Substitutions in a minibinder against a Bdellovibrionales thioesterase

The target is a thioesterase from Bdellovibrionales.

Target sequence: MTEIFKNRIQIKFHQADPAGIMYFAQIFTLAHDSFELFIQKAGFTWTEWFQENKYLIPIRHAESDFQRPFLAGQFYEIEVTVAHFSTSSFQMQYTFKKNDVIHAVVKMIHTCLDKSSFQKINLPEDIKTRLSPFLKET

Starting binder sequence: MKLVKRYETKDYVDAQYILRAKSGRDYNVDIDYDKKKKHLAASVFPADGNEVEPLAKFEVNGEQSSAFDKALRTFEKVIN

Predicted complex (target, then binder):
């Protein structure tokens, strides 16, 4: 059974255009804000993930599919899941919704590298183990 | 009750209201109405919190004005 991490966010004034509709690129910042909360739910601290630097874990790909606009001042639920694992990477999925109506789906691929060589490494076991409860079943 | 935000297309209405309980506490009601299906889905949250889960959910099929009225009346009971 897949665990789903949920977060709720509000679209801020500075994230929207004069018509009060969120500028599309802001969705990636919102997704990553939820990712930072998600790794804590998965058993990491913020310091472990971002500052202790056991691995180098860049985002190699990000995409968003927009179904409905986001309005300034309104709140949206973000469901965070792990879409799949590959040899050196994991893909995150962020489903933005309000009243179970999907507004957007964001996907981000994180790739694990050796800090010295910048070469891909196999997905570390601590990452795989802690993220596995949130893996979507196919 | 007070309408805070409304976004409407030919296909749907996306609206938010504030309801004030007898206690004086405010609650946000989020409403989505599908004009084709004539289906309303709504949720109520405390206005001053970041709760992920709503206090209550409500769904009904019907004409727009009737469905909105039922949702808001239902949530007035829930918060009081």
């Amino acid at each position: 059974m897949t665990e789903i991490f949920k977060n709720r966010i509000q679209i801020k004034f500075h994230q929207a255009d004069p018509a009060g509709i969120m500028y599309f690129a802001q969705i990636f910042t919102l997704a990553h804000d939820s990712f930072e909360l998600f790794i804590q739910k998965a058993g990491f601290t913020w310091t472990e993930w971002f500052q202790e630097n056991k691995y180098l874990i860049p985002i190699r790909h990000a995409e968003s599919d927009f179904q409905r606009p986001f309005l300034a001042g309104q709140f949206y639920e973000i469901e965070v899941t792990v879409a799949h694992f590959s040899t050196s990477s994991f893909q995150m999925q962020y489903t933005f919704k309000k009243n179970d109506v999907i507004h957007a789906v964001v996907k981000m691929i994180h790739t694990c590298l050796d800090k010295s060589s910048f070469q891909k490494i196999n997905l570390p076991e601590d990452i795989k183990t802690r993220l596995s409860p949130f893996l979507k079943e196919t | 009750m007070k309408l805070v935000k409304r976004y409407e297309t030919k296909d749907y209405v996306d609206a938010q209201y504030i309801l004030r309980a007898k206690s004086g506490r405010d609650y946000n009601v989020d409403i989505d109405y599908d004009k084709k299906k004539k289906h309303l889905a709504a949720s109520v949250f405390p206005a001053d919190g970041n709760e992920v889960e709503p206090l209550a959910k409500f769904e009904v099929n019907g004409e727009q004005s009737s469905a909105f009225d039922k949702a808001l009346r239902t949530f007035e009971k829930v918060i009081n």

All structures and binding effects described here are computed predictions, not measurements.

The first variant carries D32->F. In the starting binder, which is the initial reference, D32 forms salt bridges with target R68 and K98, hydrogen bonds to N99 and lies against N99 and V101. Predicted affinity decreases, and the variant cannot be placed reliably on the target. A phenyl ring can neither pair with positive charges nor replace the hydrogen bond, which probably accounts for the loss.

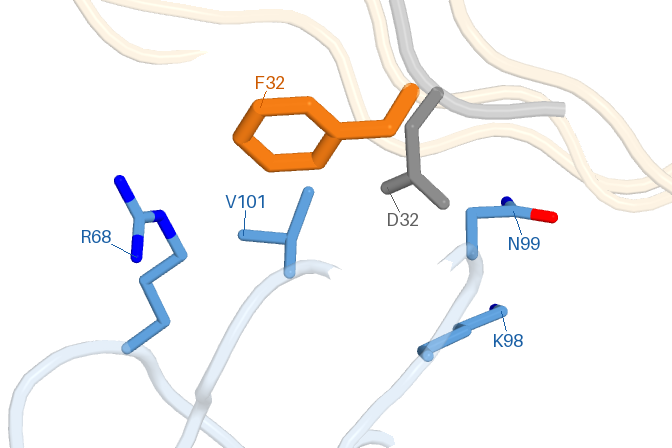
D32->F beside target R68, K98, N99 and V101, with the old side chain in gray, the new one in orange and target residues in blue. Throughout, dashed lines are the polar contacts of just the one model drawn; only those that persist from model to model count as bonds in the text.

Y12->M replaces a tyrosine on the binder's second strand that rests against target R68. The result is a large decrease in predicted affinity, with no dependable binding geometry. Aromatic rings stack well on arginine, and flexible methionine may be a poor stand-in for that flat surface.

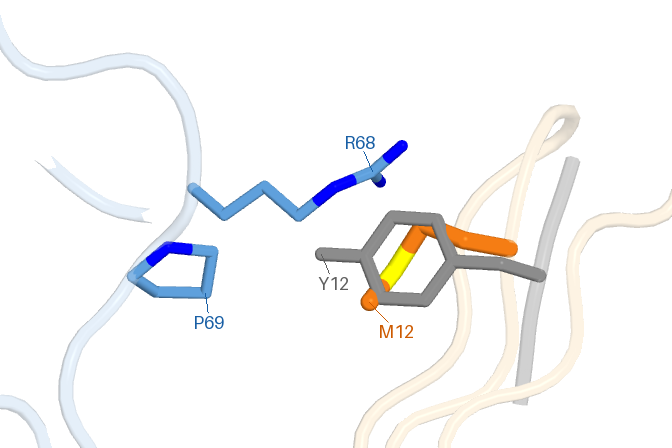
Y12->M with target R68 and P69.

Y12->F + D14->N + F45->E alters the binder's packing on target R68, its salt bridge to K98 and its packing on R8, respectively. Predicted affinity decreases sharply, and the modelled complex is uncertain. A hydroxyl, a negative charge and a ring are removed together, so their effects cannot be separated.

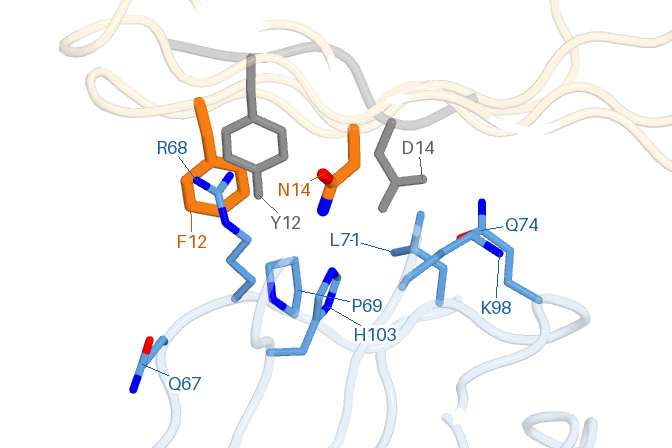
Y12->F + D14->N near target R68, P69 and K98.

Q16->Y changes a second-strand glutamine that only grazes target Q74 and F75. Predicted affinity increases, and this variant becomes the reference. Y16 packs against target L71, Q74 and K98 and hydrogen bonds to Y76, while binder D14 gains a salt bridge to R68. Tyrosine appears to fill an underused space, offering a ring to the nonpolar parts of these side chains along with a polar tip.

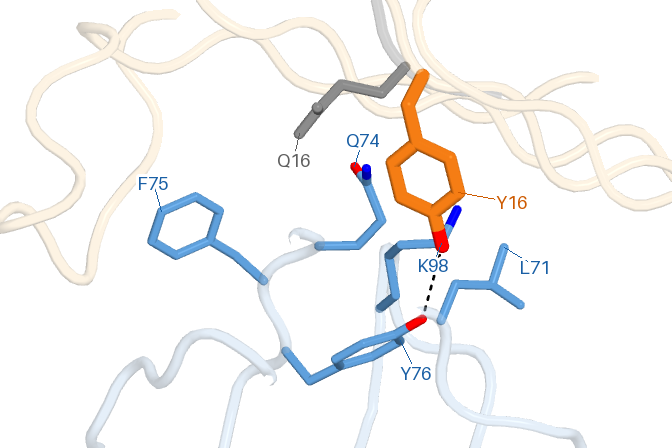
Q16->Y among target L71, Q74, F75, Y76 and K98.

The next variant is Y16->W + A41->E + F45->M. In the reference, Y16 makes the contacts just described, A41 has a backbone hydrogen bond to target N99, and F45 leans on target R8. A large decrease in predicted affinity follows, and no trustworthy complex emerges. The bulkier ring at 16, the added charge at 41 or the missing ring at 45 could each contribute.

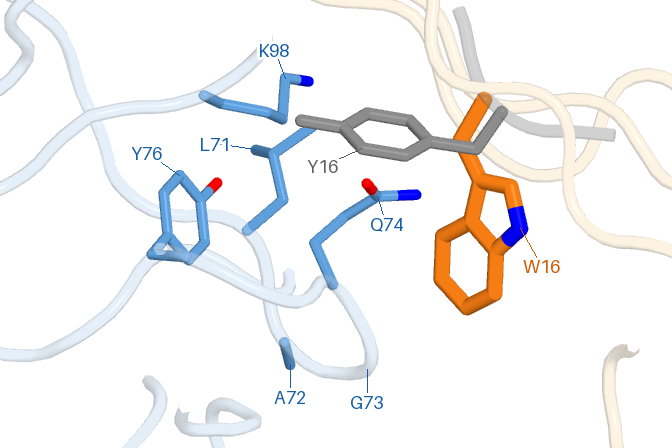
Y16->W with target L71, Q74, Y76 and K98.

D14->L removes an aspartate that bridges target R68 and K98. Predicted affinity decreases. L14 packs on target P69, as does binder Y12, but both salt bridges from position 14 are gone. Binder D30 trades its salt bridge with R8 for one with K98, the hydrogen bonds from binder Y16 to Y76 and binder I31 to K98 disappear, and binder E59 approaches the like charge of target D100. The added nonpolar contact seems insufficient to pay for this disrupted polar network.

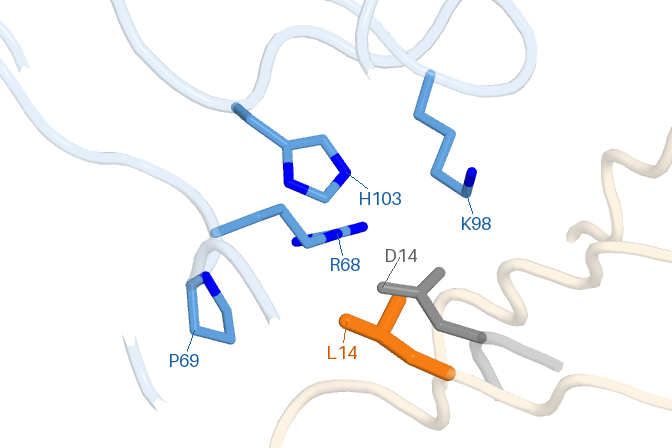
D14->L with target R68, P69, K98 and H103.

V4->L + D14->N + V52->S combines changes at binder V4, which just reaches target Q74, at D14, paired with R68 and K98, and at loop residue V52, which lies on K6 and N7. Predicted affinity decreases greatly, leaving the binder's position unresolved. Neutralizing D14 is a plausible cause given the leucine result, although the other substitutions may share responsibility.

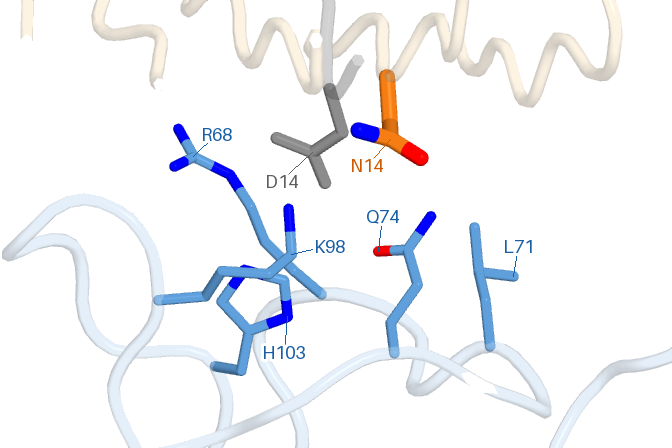
D14->N near target R68, K98 and H103.

D32->E lengthens the binder acid that engages target R68, K98 and N99. Although the charge is retained, predicted affinity decreases, and the model gives no reliable arrangement. Charge alone is evidently not enough, perhaps because the extra methylene carries the carboxylate out of register with its partners.

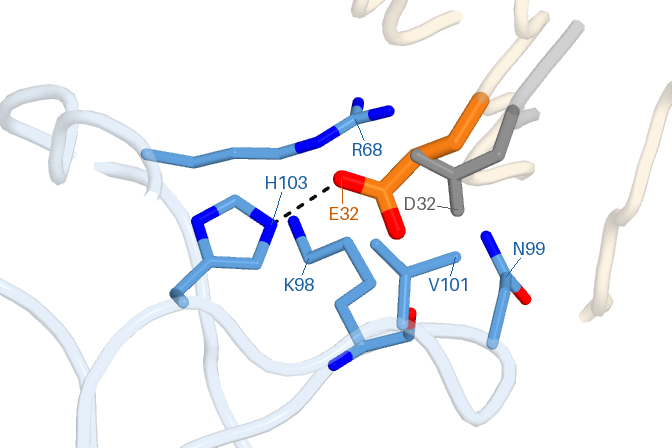
D32->E with target R68, K98, N99 and V101.

Y12->W enlarges the binder ring that sits against target R68. The decrease in predicted affinity is large, and the docking is uncertain. Since both methionine and tryptophan fare badly, this site probably depends on the particular shape or hydroxyl of tyrosine, beyond hydrophobicity or aromatic character.

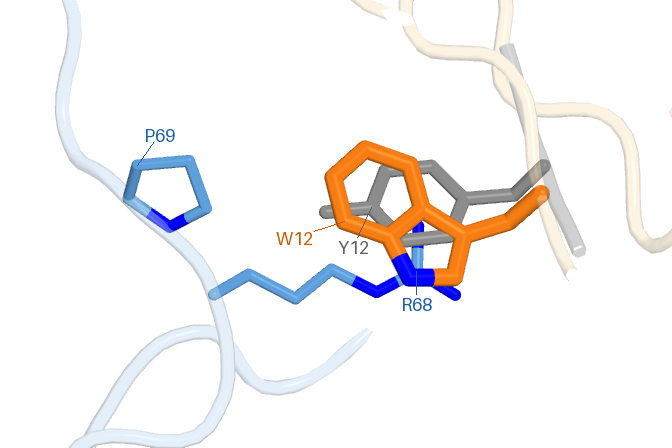
Y12->W with target R68 and P69.

On the binder's first strand, Y7->A truncates a side chain that covers target P69 and L71. Predicted affinity decreases steeply, with no well-defined complex. A methyl group is presumably too small to reach this nonpolar patch on a target loop.

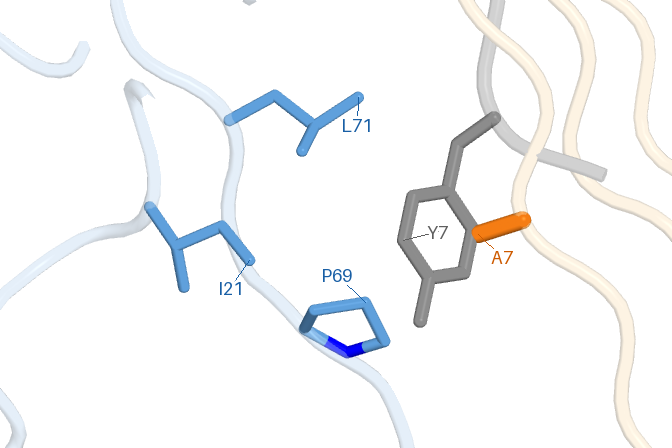
Y7->A with target I21, P69 and L71.

F45->L exchanges the fourth-strand ring that meets target R8 for a branched aliphatic group. This brings a large decrease in predicted affinity, and the binder has no credible placement. Leucine is still hydrophobic, so the likely deficit is a flat ring face for the arginine to lie against.

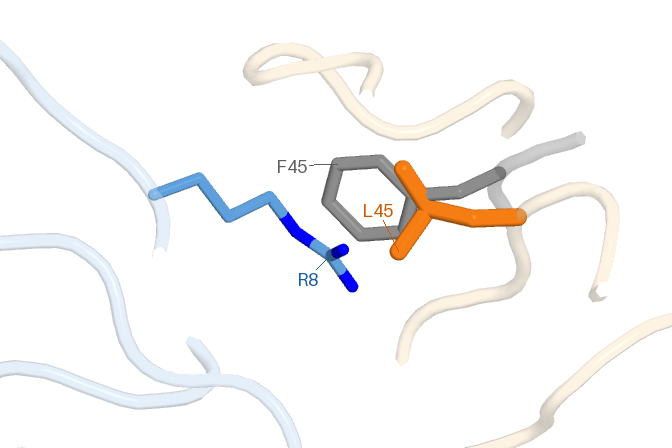
F45->L with target R8.

V4->T introduces a hydroxyl at a binder position in marginal contact with target Q74. Predicted affinity increases, and the substitution joins Y16 in the reference. T4 remains only at the fringe of Q74. Binder Y16 gains packing on target Y76, while binder Y7 loses L71 and binder D30 loses its salt bridge to R8. These mixed changes do not clearly explain the gain.

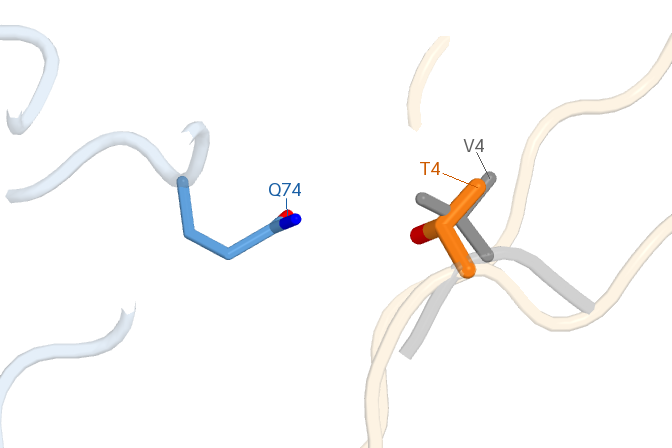
V4->T with target Q74.

D32->N keeps the size but removes the charge of the binder residue that pairs with target R68 and K98 and hydrogen bonds to N99. Predicted affinity decreases. N32 hydrogen bonds to K98 and N99 and packs on N99 and V101, but the salt bridges are lost, as is a hydrogen bond from binder K5 to the backbone of target A72. Together with the glutamate result, this suggests that the site needs both the charge and the short reach of aspartate.

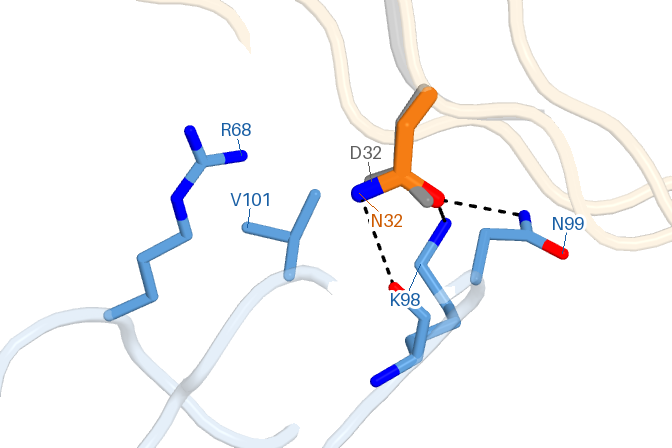
D32->N with target R68, K98, N99 and V101.

In Y7->Q + A15->N + E51->Q, binder Y7 starts out against target P69, whereas A15 and E51 merely brush K98 and R8, respectively. Predicted affinity decreases markedly, and the interface cannot be modelled with confidence. Loss of the ring at 7 would be consistent with the alanine result, but this variant does not isolate it.

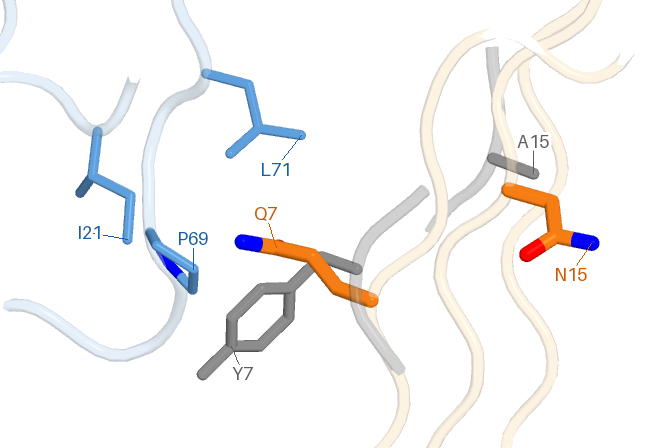
Y7->Q + A15->N, with target I21, P69 and L71.

Y16->M + D30->L + F45->Y changes positions across the binder's sheet. Y16 contacts target L71, Q74, Y76 and K98, D30 lies on K98 with a backbone hydrogen bond to N99, and F45 rests on R8. Predicted affinity is essentially unchanged, and the reference is kept. M16 packs on Q74 and F75, L30 adds F75 while keeping the aspartate's contacts, and Y45 stays on R8. Binder Y7 gains target I21 and L71, but the hydrogen bond to Y76, the salt bridge from binder D14 to R68 and the backbone bond from binder I31 to K98 are lost. New nonpolar packing may roughly offset the polar losses.

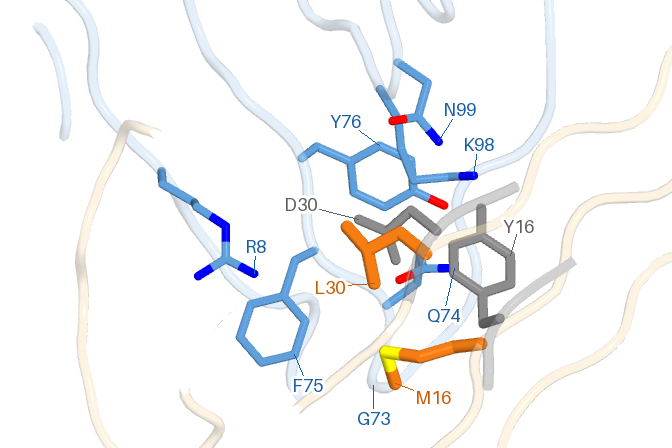
Y16->M + D30->L near target Q74, F75, Y76, K98 and N99.

D32->F is now applied to the reference containing T4 and Y16, where D32 still pairs with target R68 and K98 and hydrogen bonds to N99. Predicted affinity shows a large decrease, again without a reliable placement. The gains elsewhere apparently do not make this acid dispensable.

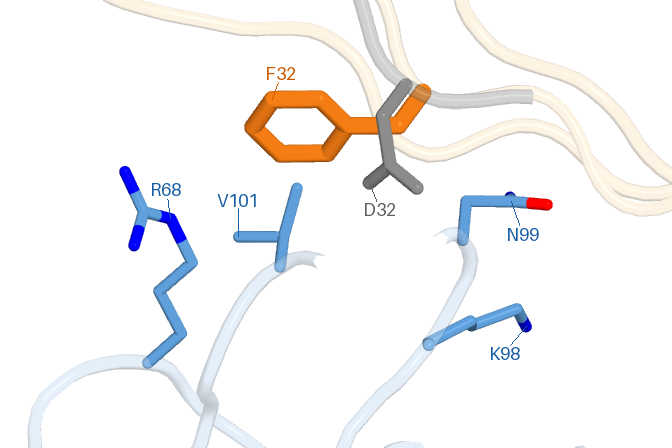
D32->F with target R68, K98, N99 and V101.

Y7->W widens the binder ring that lies on target P69. Predicted affinity stays about the same, so the substitution is not adopted. W7 reaches target I21 and L71 as well as P69. The patch appears to accommodate either large aromatic residue, though the broader contact brings no clear benefit.

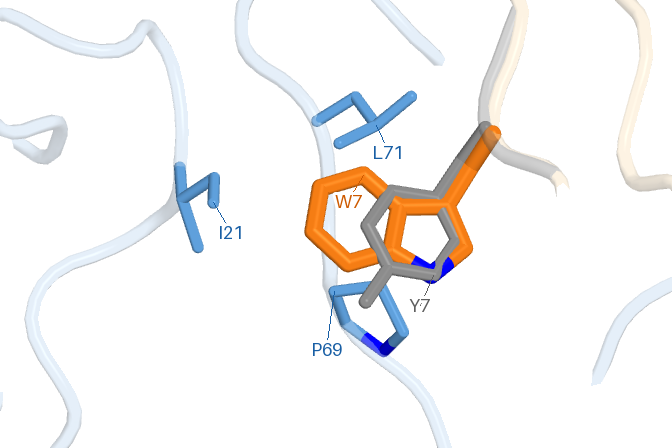
Y7->W with target I21, P69 and L71.

K5->G + Y7->W + F45->H involves binder K5, which packs on target L71 and Q74 and hydrogen bonds to the A72 backbone, along with Y7 on P69 and F45 on R8. Predicted affinity increases, making this variant the reference. G5 retains little contact, W7 covers I21 and P69, and H45 keeps a ring against R8. Binder T4 now forms backbone and side-chain hydrogen bonds with target Q74, and binder D30 recovers its salt bridge to R8. Removing the lysine may let the first strand settle closer to Q74. However, W7 alone has little effect and the other substitutions are not tested singly, so the gain belongs to the combination.

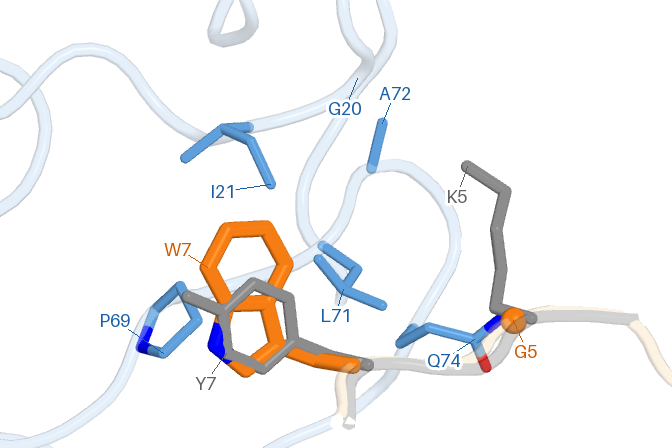
K5->G + Y7->W near target I21, P69, L71, A72 and Q74.

This last reference is the best design overall. It carries V4->T + K5->G + Y7->W + Q16->Y + F45->H, has a confidently modelled interface and shows a large increase in predicted affinity over the start.

Final binder sequence: MKLTGRWETKDYVDAYYILRAKSGRDYNVDIDYDKKKKHLAASVHPADGNEVEPLAKFEVNGEQSSAFDKALRTFEKVIN

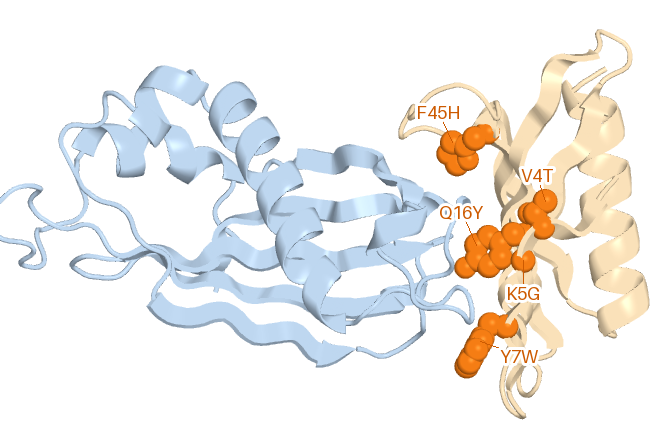
The final complex, with the target in pale blue, the binder in pale orange and side chains that differ from the start as orange spheres.

Against this target, the predictions favor a binder sheet that combines precisely placed acids with aromatic rings. Aspartates at binder positions 14 and 32 pair with target R68 and K98, and backbone hydrogen bonds from binder residues 30 and 31 to target N99 and K98 support them. Tyrosine is preferred at binder position 12, against target R68, and at 16, where it packs among L71, Q74, Y76 and K98. Position 7 suits tyrosine or tryptophan over target P69. Position 45 suits a ring against target R8, whether phenylalanine or, in the combinations tested, tyrosine or histidine. Threonine is favored at 4, beside target Q74, and glycine at 5 is supported only as part of the final combination. The predictions argue against neutralizing the acid at 14 or 32, lengthening the one at 32, placing methionine or tryptophan at 12, and giving up the ring at 7 or 45.